User: The target is a KTSC domain-containing protein from Betaproteobacteria.

Target sequence: MRAHIPGIAIALTVGITGAAQAETVNVKYRGVLDLAPFQCESINRSSLVTRVCYDRKEQYMVIGLQGTYYHYCEIDAGTVSALRGAESMGRFYNSNIKGRFDCRTNRVPTYT

Starting minibinder: NQQQLEDLYYALLFYLQQMLDSENDEEGRQERQQNFDAAVAIVMGMSDDDIRQLGEMARNREPEAYSLFRRVVREARRRRQQQQQ

Predicted complex (target, then binder):
């Protein structure tokens, strides 16, 4: 029985052997993506936002919206932090992220 | 409560906006149908009073999505009636 808790296995080196890349997800309009470079947080307080994964170095967010993963490019850490702290994550996403940081008009990170 | 209604509103609005943004081809038609069915499922789990309140929120905040919301509610009520027969 495997309990996959993203982000926890990466934060501690004690007892972690060869499991740094524990998870891949399918990202809409990109394909399969390894989450190892991302700091991920599972969200239980929002019906829309189910997970937030952010690569601060690449300013690249992968977000679970009702279980489907979408991506946003050249998104600053301040905006992602504000999303994570928002009283209504759904309202924040709709007002501040949707329609912005579009990976079609911004740089898409390459992880090879 | 109001926090829970706000939360459901934006979850529902996501599907409605996906329908508004879909392409006018076969793939877009299938996406609209999938998003419509997902929206109906949310509404079928709601009380009539909560549906009314979400309708007022949609009408006041996102008028473009409001007509889709009404179609979703109509279908949800139709399916609920069929299950009770």
């Amino acid at each position: 029985m495997r309990a996959h808790i993203p982000g926890i296995a990466i934060a501690l080196t004690v007892g972690i052997t060869g499991a740094a890349q524990a998870e891949t997800v399918n990202v809409k309009y990109r394909g399969v993506l390894d989450l190892a470079p991302f700091q991920c947080e599972s969200i239980n307080r929002s019906s829309l936002v189910t997970r937030v994964c952010y690569d601060r170095k690449e300013q690249y967010m992968v977000i679970g919206l009702q279980g489907t993963y979408y991506h946003y490019c050249e998104i600053d850490a301040g905006t992602v932090s504000a999303l994570r702290g928002a009283e209504s994550m759904g309202r924040f996403y709709n007002s501040n992220i949707k329609g912005r940081f579009d990976c079609r008009t911004n740089r898409v990170p390459t992880y090879t | 409560n109001q926090q829970q209604l706000e939360d459901l509103y934006y979850a529902l609005l996501f599907y409605l906006q996906q329908m508004l943004d879909s392409e006018n081809d076969e793939e877009g038609r299938q996406e609209r149908q999938q998003n419509f069915d997902a929206a109906v499922a949310i509404v079928m789990g709601m009380s009539d009073d909560d549906i009314r309140q979400l309708g007022e929120m949609a009408r006041n905040r996102e008028p473009e999505a409001y007509s889709l919301f009404r179609r979703v509610v109509r279908e949800a009520r139709r399916r609920r009636q069929q299950q009770q027969q």

All structures and binding outcomes here are computed predictions, not measurements.

The first variant combines Q3E, D7S and D21Y in the binder's first helix. Q3 grazes target E87, D7 rests against target S46 and S47 and hydrogen-bonds to the latter, and D21 forms a salt bridge with target K98. Is predicted affinity left intact?

Reply: No, predicted affinity drops sharply, so the starting design remains the incumbent. No reliable bound arrangement emerges. Losing both aspartates' polar contacts may be responsible, but the substitutions' effects cannot be separated.

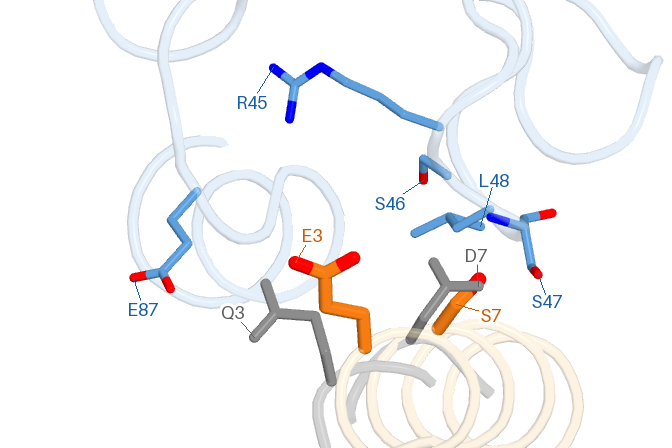
D7S and Q3E are overlaid on the incumbent's pose near target S46, S47 and E87, with old side chains gray, new ones orange and target residues blue. These views use one predicted model apiece and draw its polar contacts as dashes; the text counts only contacts that most of the models share.

User: Binder F14, in the first helix, nestles against target L48, L65 and Y70. Is F14W neutral for modelled binding?

Reply: No, it is predicted to be highly detrimental. Tryptophan reaches the same residues, but binder D7 shifts its bonding toward target S46 and S88, and binder A11 loses its backbone hydrogen bond to target Q66. The larger ring probably displaces the helix.

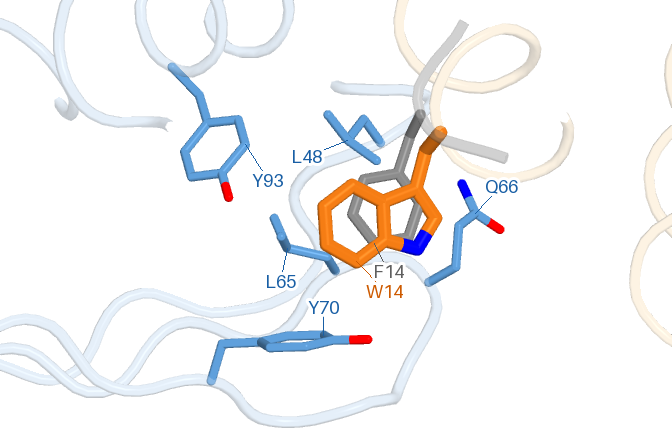
F14W is shown with target L48, L65 and Y70.

User: Is D7Q, which replaces the aspartate bonded to target S47's side chain and backbone, expected to engage the target more strongly?

Reply: No, far less strongly in the prediction, with no dependable placement. Glutamine is longer and uncharged, suggesting that this serine loop suits a short carboxylate.

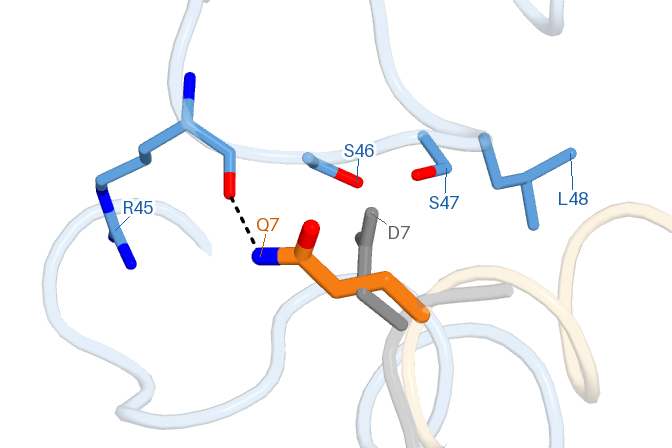
D7Q appears beside target R45 through L48.

User: Binder Y15, also in the first helix, touches and hydrogen-bonds to target Q66. Does Y15H do anything to predicted binding?

Reply: Yes, it strengthens predicted binding, and this variant becomes the incumbent. Histidine keeps both interactions, although binder A11's backbone bond to target Q66 disappears. A smaller polar ring may fit more comfortably, but the contacts alone don't explain the gain.

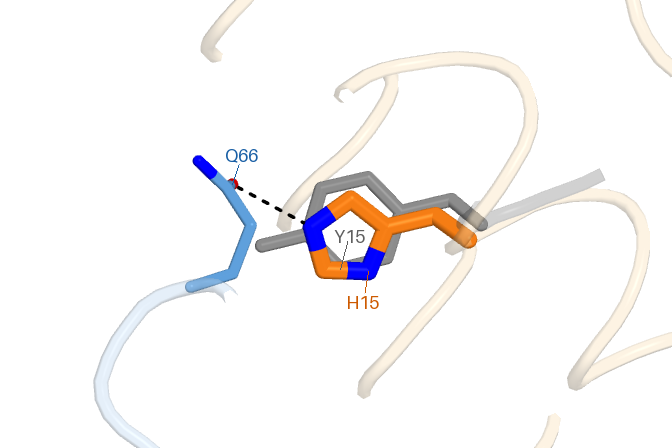
Y15H is shown with target Q66.

User: In that helix, F14 meets target L48, L65 and Y70, Q17 leans on target K98, and M19 has no lasting target contact. With F14Q, Q17I and M19L, would the modelled binder hold on more firmly?

Reply: No, it is predicted to hold much less firmly, and its placement is uncertain. Putting polar glutamine against a hydrophobic patch is a plausible cause, though the other substitutions may contribute.

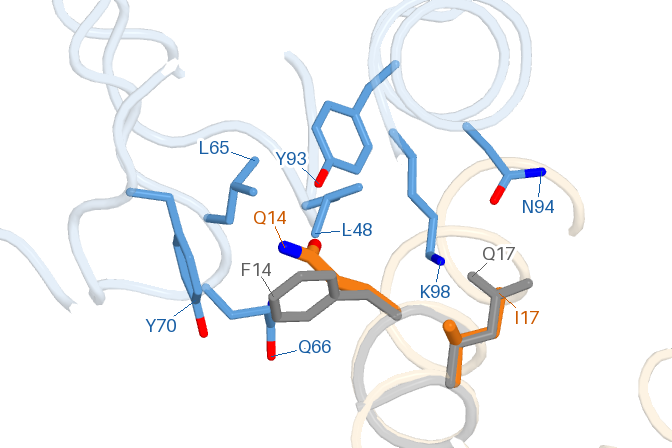
F14Q and Q17I are overlaid on the incumbent's pose near target L48, L65, Y70 and K98.

User: Binder E6 and D21 form salt bridges with target R91 and K98. E31, in the binder's second helix, pairs with target K28 and hydrogen-bonds to target Y29. Identify the predicted impact of E6A, D21E and E31Q.

Reply: Computed binding strength falls steeply. Binder A6 only brushes target S88 and R91, binder E21 has no steady partner, and binder Q31 grazes target K28. Together, the lost charge pairs probably account for the decline.

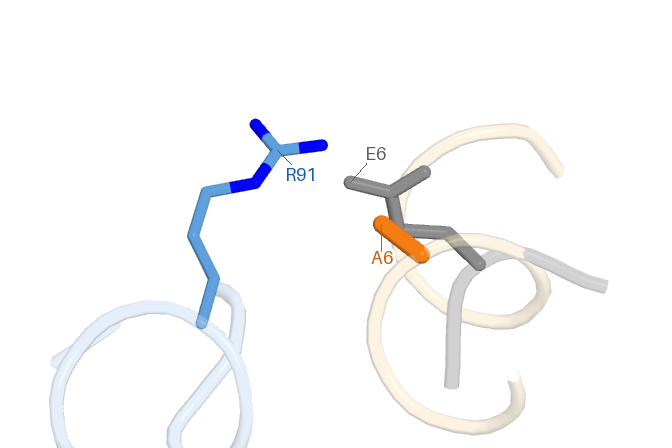
E6A is shown with target R91.

User: Binder A11 sits against target S47 and L48, binder F14 against the hydrophobic patch, and binder Q17 against target K98. Do A11T, F14L and Q17D preserve predicted affinity?

Reply: No, predicted affinity falls a long way, and no convincing complex forms. Crowding by threonine, loss of the aromatic ring or the added charge could each play a part.

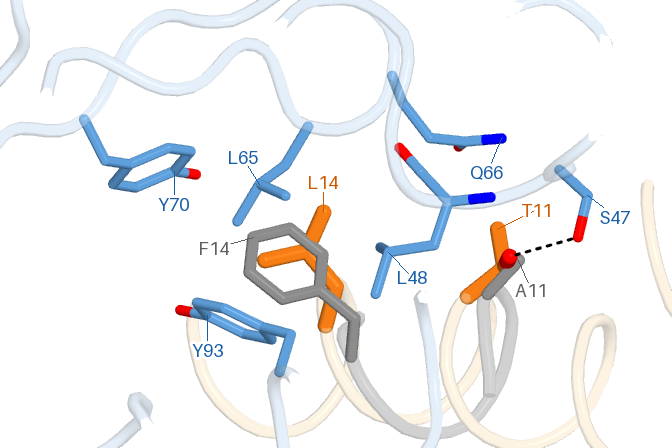
F14L and A11T appear with target S47, L48, L65 and Y70.

User: Binder L8, in the first helix, grazes target S47, binder E31 bonds with target K28 and Y29, and V73, in the binder's fourth helix, has no steady target contact. Are L8I, E31D and V73A together predicted to be neutral?

Reply: No, they are predicted to be beneficial, and all three join Y15H in the incumbent. Binder D31 keeps the salt bridge to target K28 without the Y29 bond, and binder A11 gains contact with target Q66. The helices may settle slightly differently, but no single substitution can take the credit.

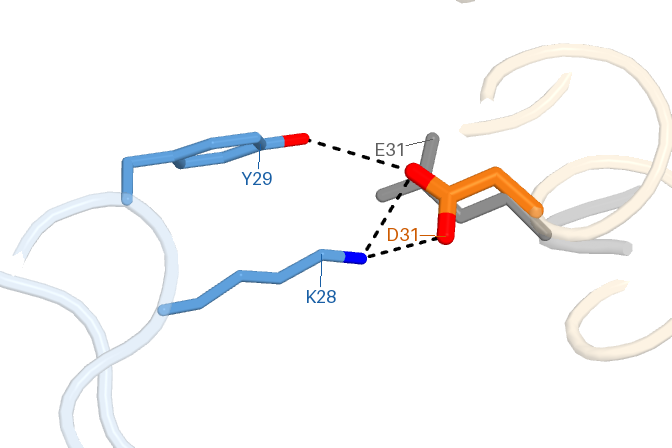
E31D is shown with target K28 and Y29.

User: Will F14L alone, replacing the ring against target L48, L65 and Y70, let the modelled binder engage more strongly?

Reply: No, predicted binding is far weaker. Leucine touches target L48, L65 and Q66 but misses Y70, and binder D7 trades its bonds to target S47 for S46 and S88. Hydrophobicity alone seems insufficient without phenylalanine's flat shape and reach.

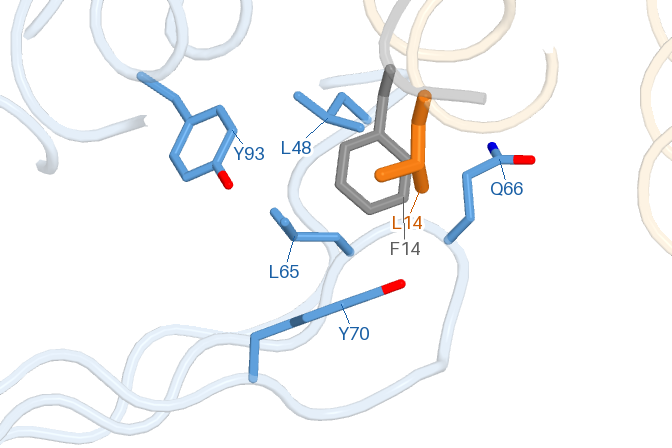
F14L appears among target L48, L65, Q66 and Y70.

User: Y10, in the binder's first helix, lies against G90, R91 and N94 of a target helix. Does Y10D affect computed binding at all?

Reply: Yes, it weakens computed binding, despite a new salt bridge to target R91 and hydrogen bonds to target S88, R91 and N94. Binder Q17 loses its contacts with target N94 and K98. The new polar bonds apparently cannot replace tyrosine's broad surface.

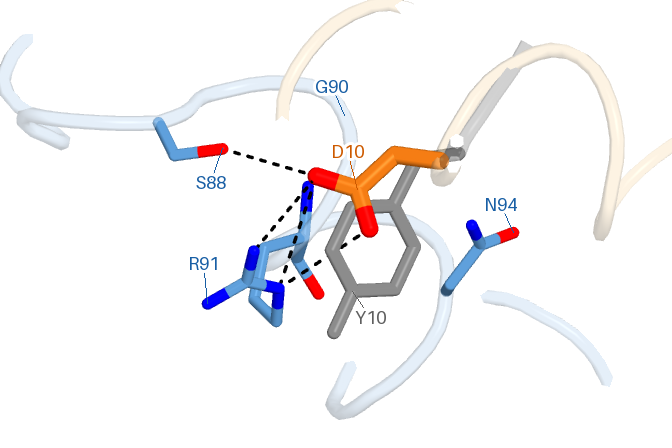
Y10D is shown with target S88, G90, R91 and N94.

User: Binder E23 lies in a loop without lasting target contact. With E23I, would the predicted grip be firmer?

Reply: No, it is predicted to be about as firm, so the incumbent stays. Isoleucine finds no steady partner either, which probably explains the indifference.

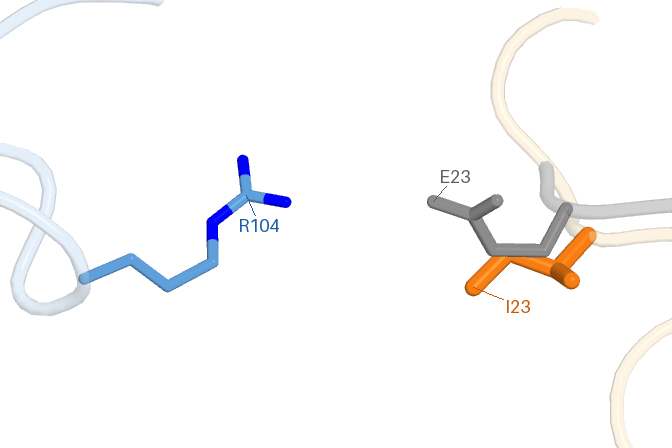
E23I is shown with target R104.

User: Identify the predicted impact of D7H, at the aspartate that sits on target S46 and bonds to S47.

Reply: Predicted binding strength decreases greatly. Histidine gives up those serines and rests against target S88. Like glutamine, it likely lacks the compact shape and negative charge that suit this loop.

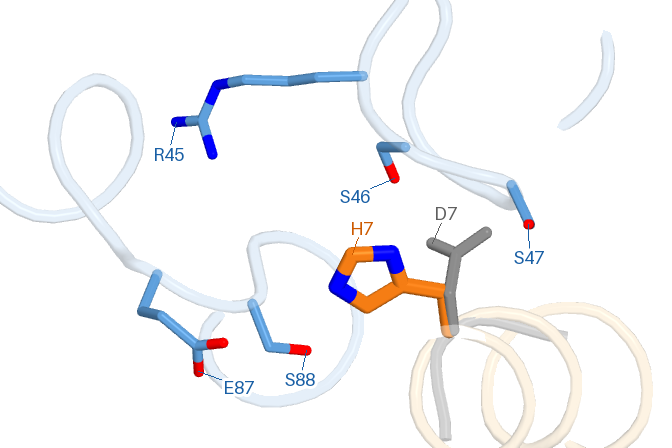
D7H appears with target S46, S47 and S88.

User: Does F14I, at the position facing target L48, L65 and Y70, leave modelled affinity intact?

Reply: No, modelled affinity drops heavily, with no trustworthy bound pose. Branched isoleucine presumably cannot mimic the ring, consistent with a site that accepts neither aliphatic side chains nor bulkier tryptophan well.

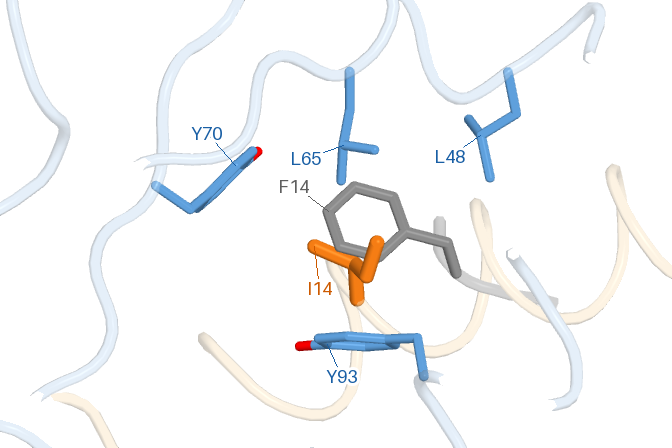
F14I is shown with target L48, L65, Y70 and Y93.

User: Binder E62, in a loop, just brushes target N94. Is E62A neutral in the predictions?

Reply: Yes, it is predicted to be about neutral and is not carried forward. The glancing contact disappears, suggesting that it contributes little.

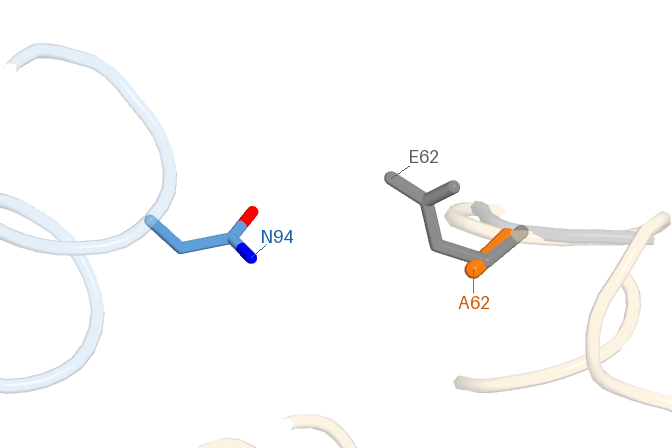
E62A is shown with target N94.

User: Binder N1 at the chain's start, N35 in the second helix and R77 in the fourth all lack steady target contacts. Are N1S, N35H and R77L expected to strengthen engagement?

Reply: No, expected binding is about as strong, and the incumbent stands. Binder H35 grazes target K28 and Y70, while binder Q18 loses its hydrogen bond to target Y70 and binder A11 its contact with target Q66. These changes may be minor or may offset one another.

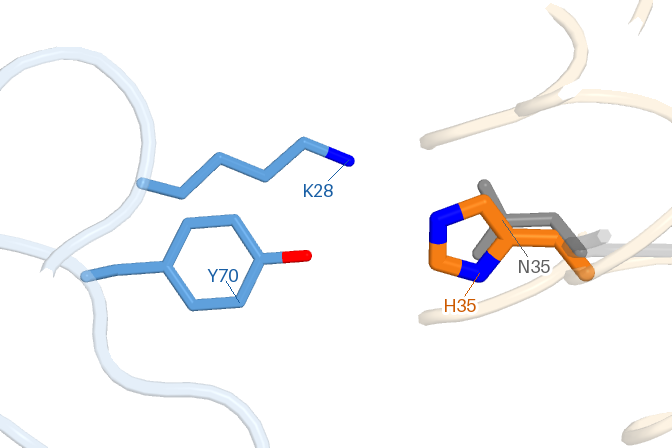
N35H appears with target K28 and Y70.

User: Binder H15 touches and bonds to target Q66, whereas binder E23 and second-helix E27 have no steady target partners. Do H15T, E23D and E27A do anything to predicted binding?

Reply: Yes, predicted binding weakens severely. Threonine keeps the hydrogen bond but loses the packing, and binder D21 loses its salt bridge to target K98. Those losses may matter, though position 15 cannot be singled out.

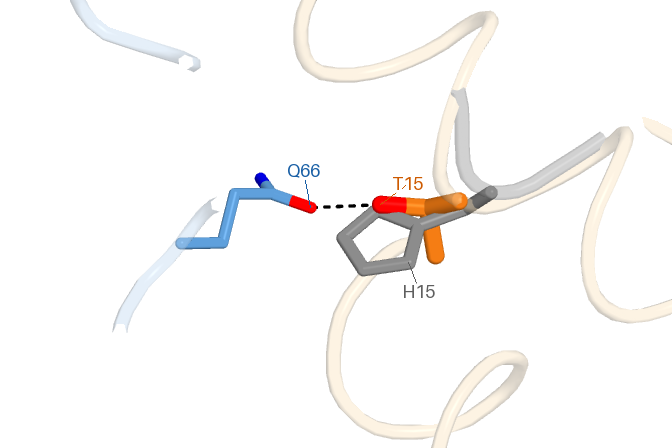
H15T is shown with target Q66.

User: Binder I42, in the second helix, lightly touches target Q66. With I42V, would the modelled binder hold on more firmly?

Reply: No, less firmly by the predictions. Valine still grazes target Q66, but binder A11 no longer rests against it. The missing carbon may loosen the binder's own packing, though the contacts offer little explanation.

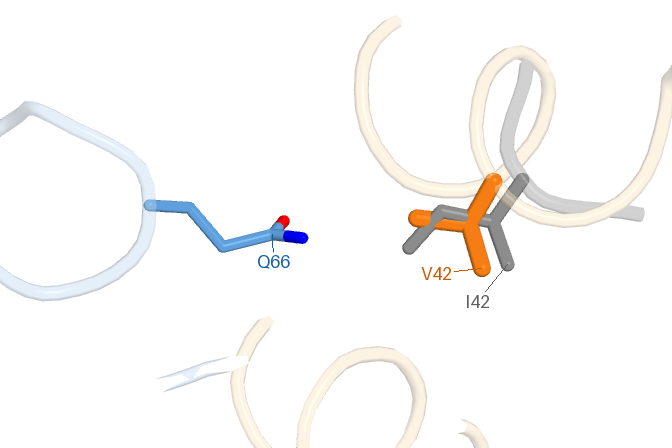
I42V is shown with target Q66.

User: Which design is best overall?

Reply: The incumbent carrying L8I, Y15H, E31D and V73A, which is predicted to bind far better than the start and has a confidently modelled interface.

Final sequence: NQQQLEDIYYALLFHLQQMLDSENDEEGRQDRQQNFDAAVAIVMGMSDDDIRQLGEMARNREPEAYSLFRRVAREARRRRQQQQQ

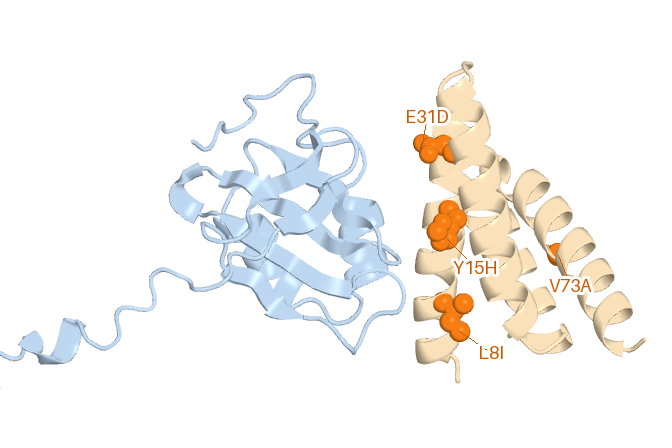
The whole final complex shows the target in pale blue and the binder in pale orange, with substituted side chains as orange spheres.

User: What does this target want from a binder?

Reply: The predictions favor an interface carried by the binder's first helix. Its clearest preferences are a short carboxylate at position 7 for target S46 and S47, and phenylalanine at 14 for target L48, L65 and Y70. Tyrosine is favored over aspartate at binder position 10, and histidine over tyrosine at 15, facing target Q66.

The best model also keeps binder A11 small, places binder Q3, Q17 and Q18 in hydrogen bonds with target E87, N94 and Y70, and pairs binder E6, D21 and D31 with target R91, K98 and K28, although no variant isolates these positions.

The predictions argue against reshaping binder F14, enlarging D7, trimming I42 or removing the salt bridges together. Substitutions at binder loop positions 23 and 62 appear tolerated but bring no predicted gain.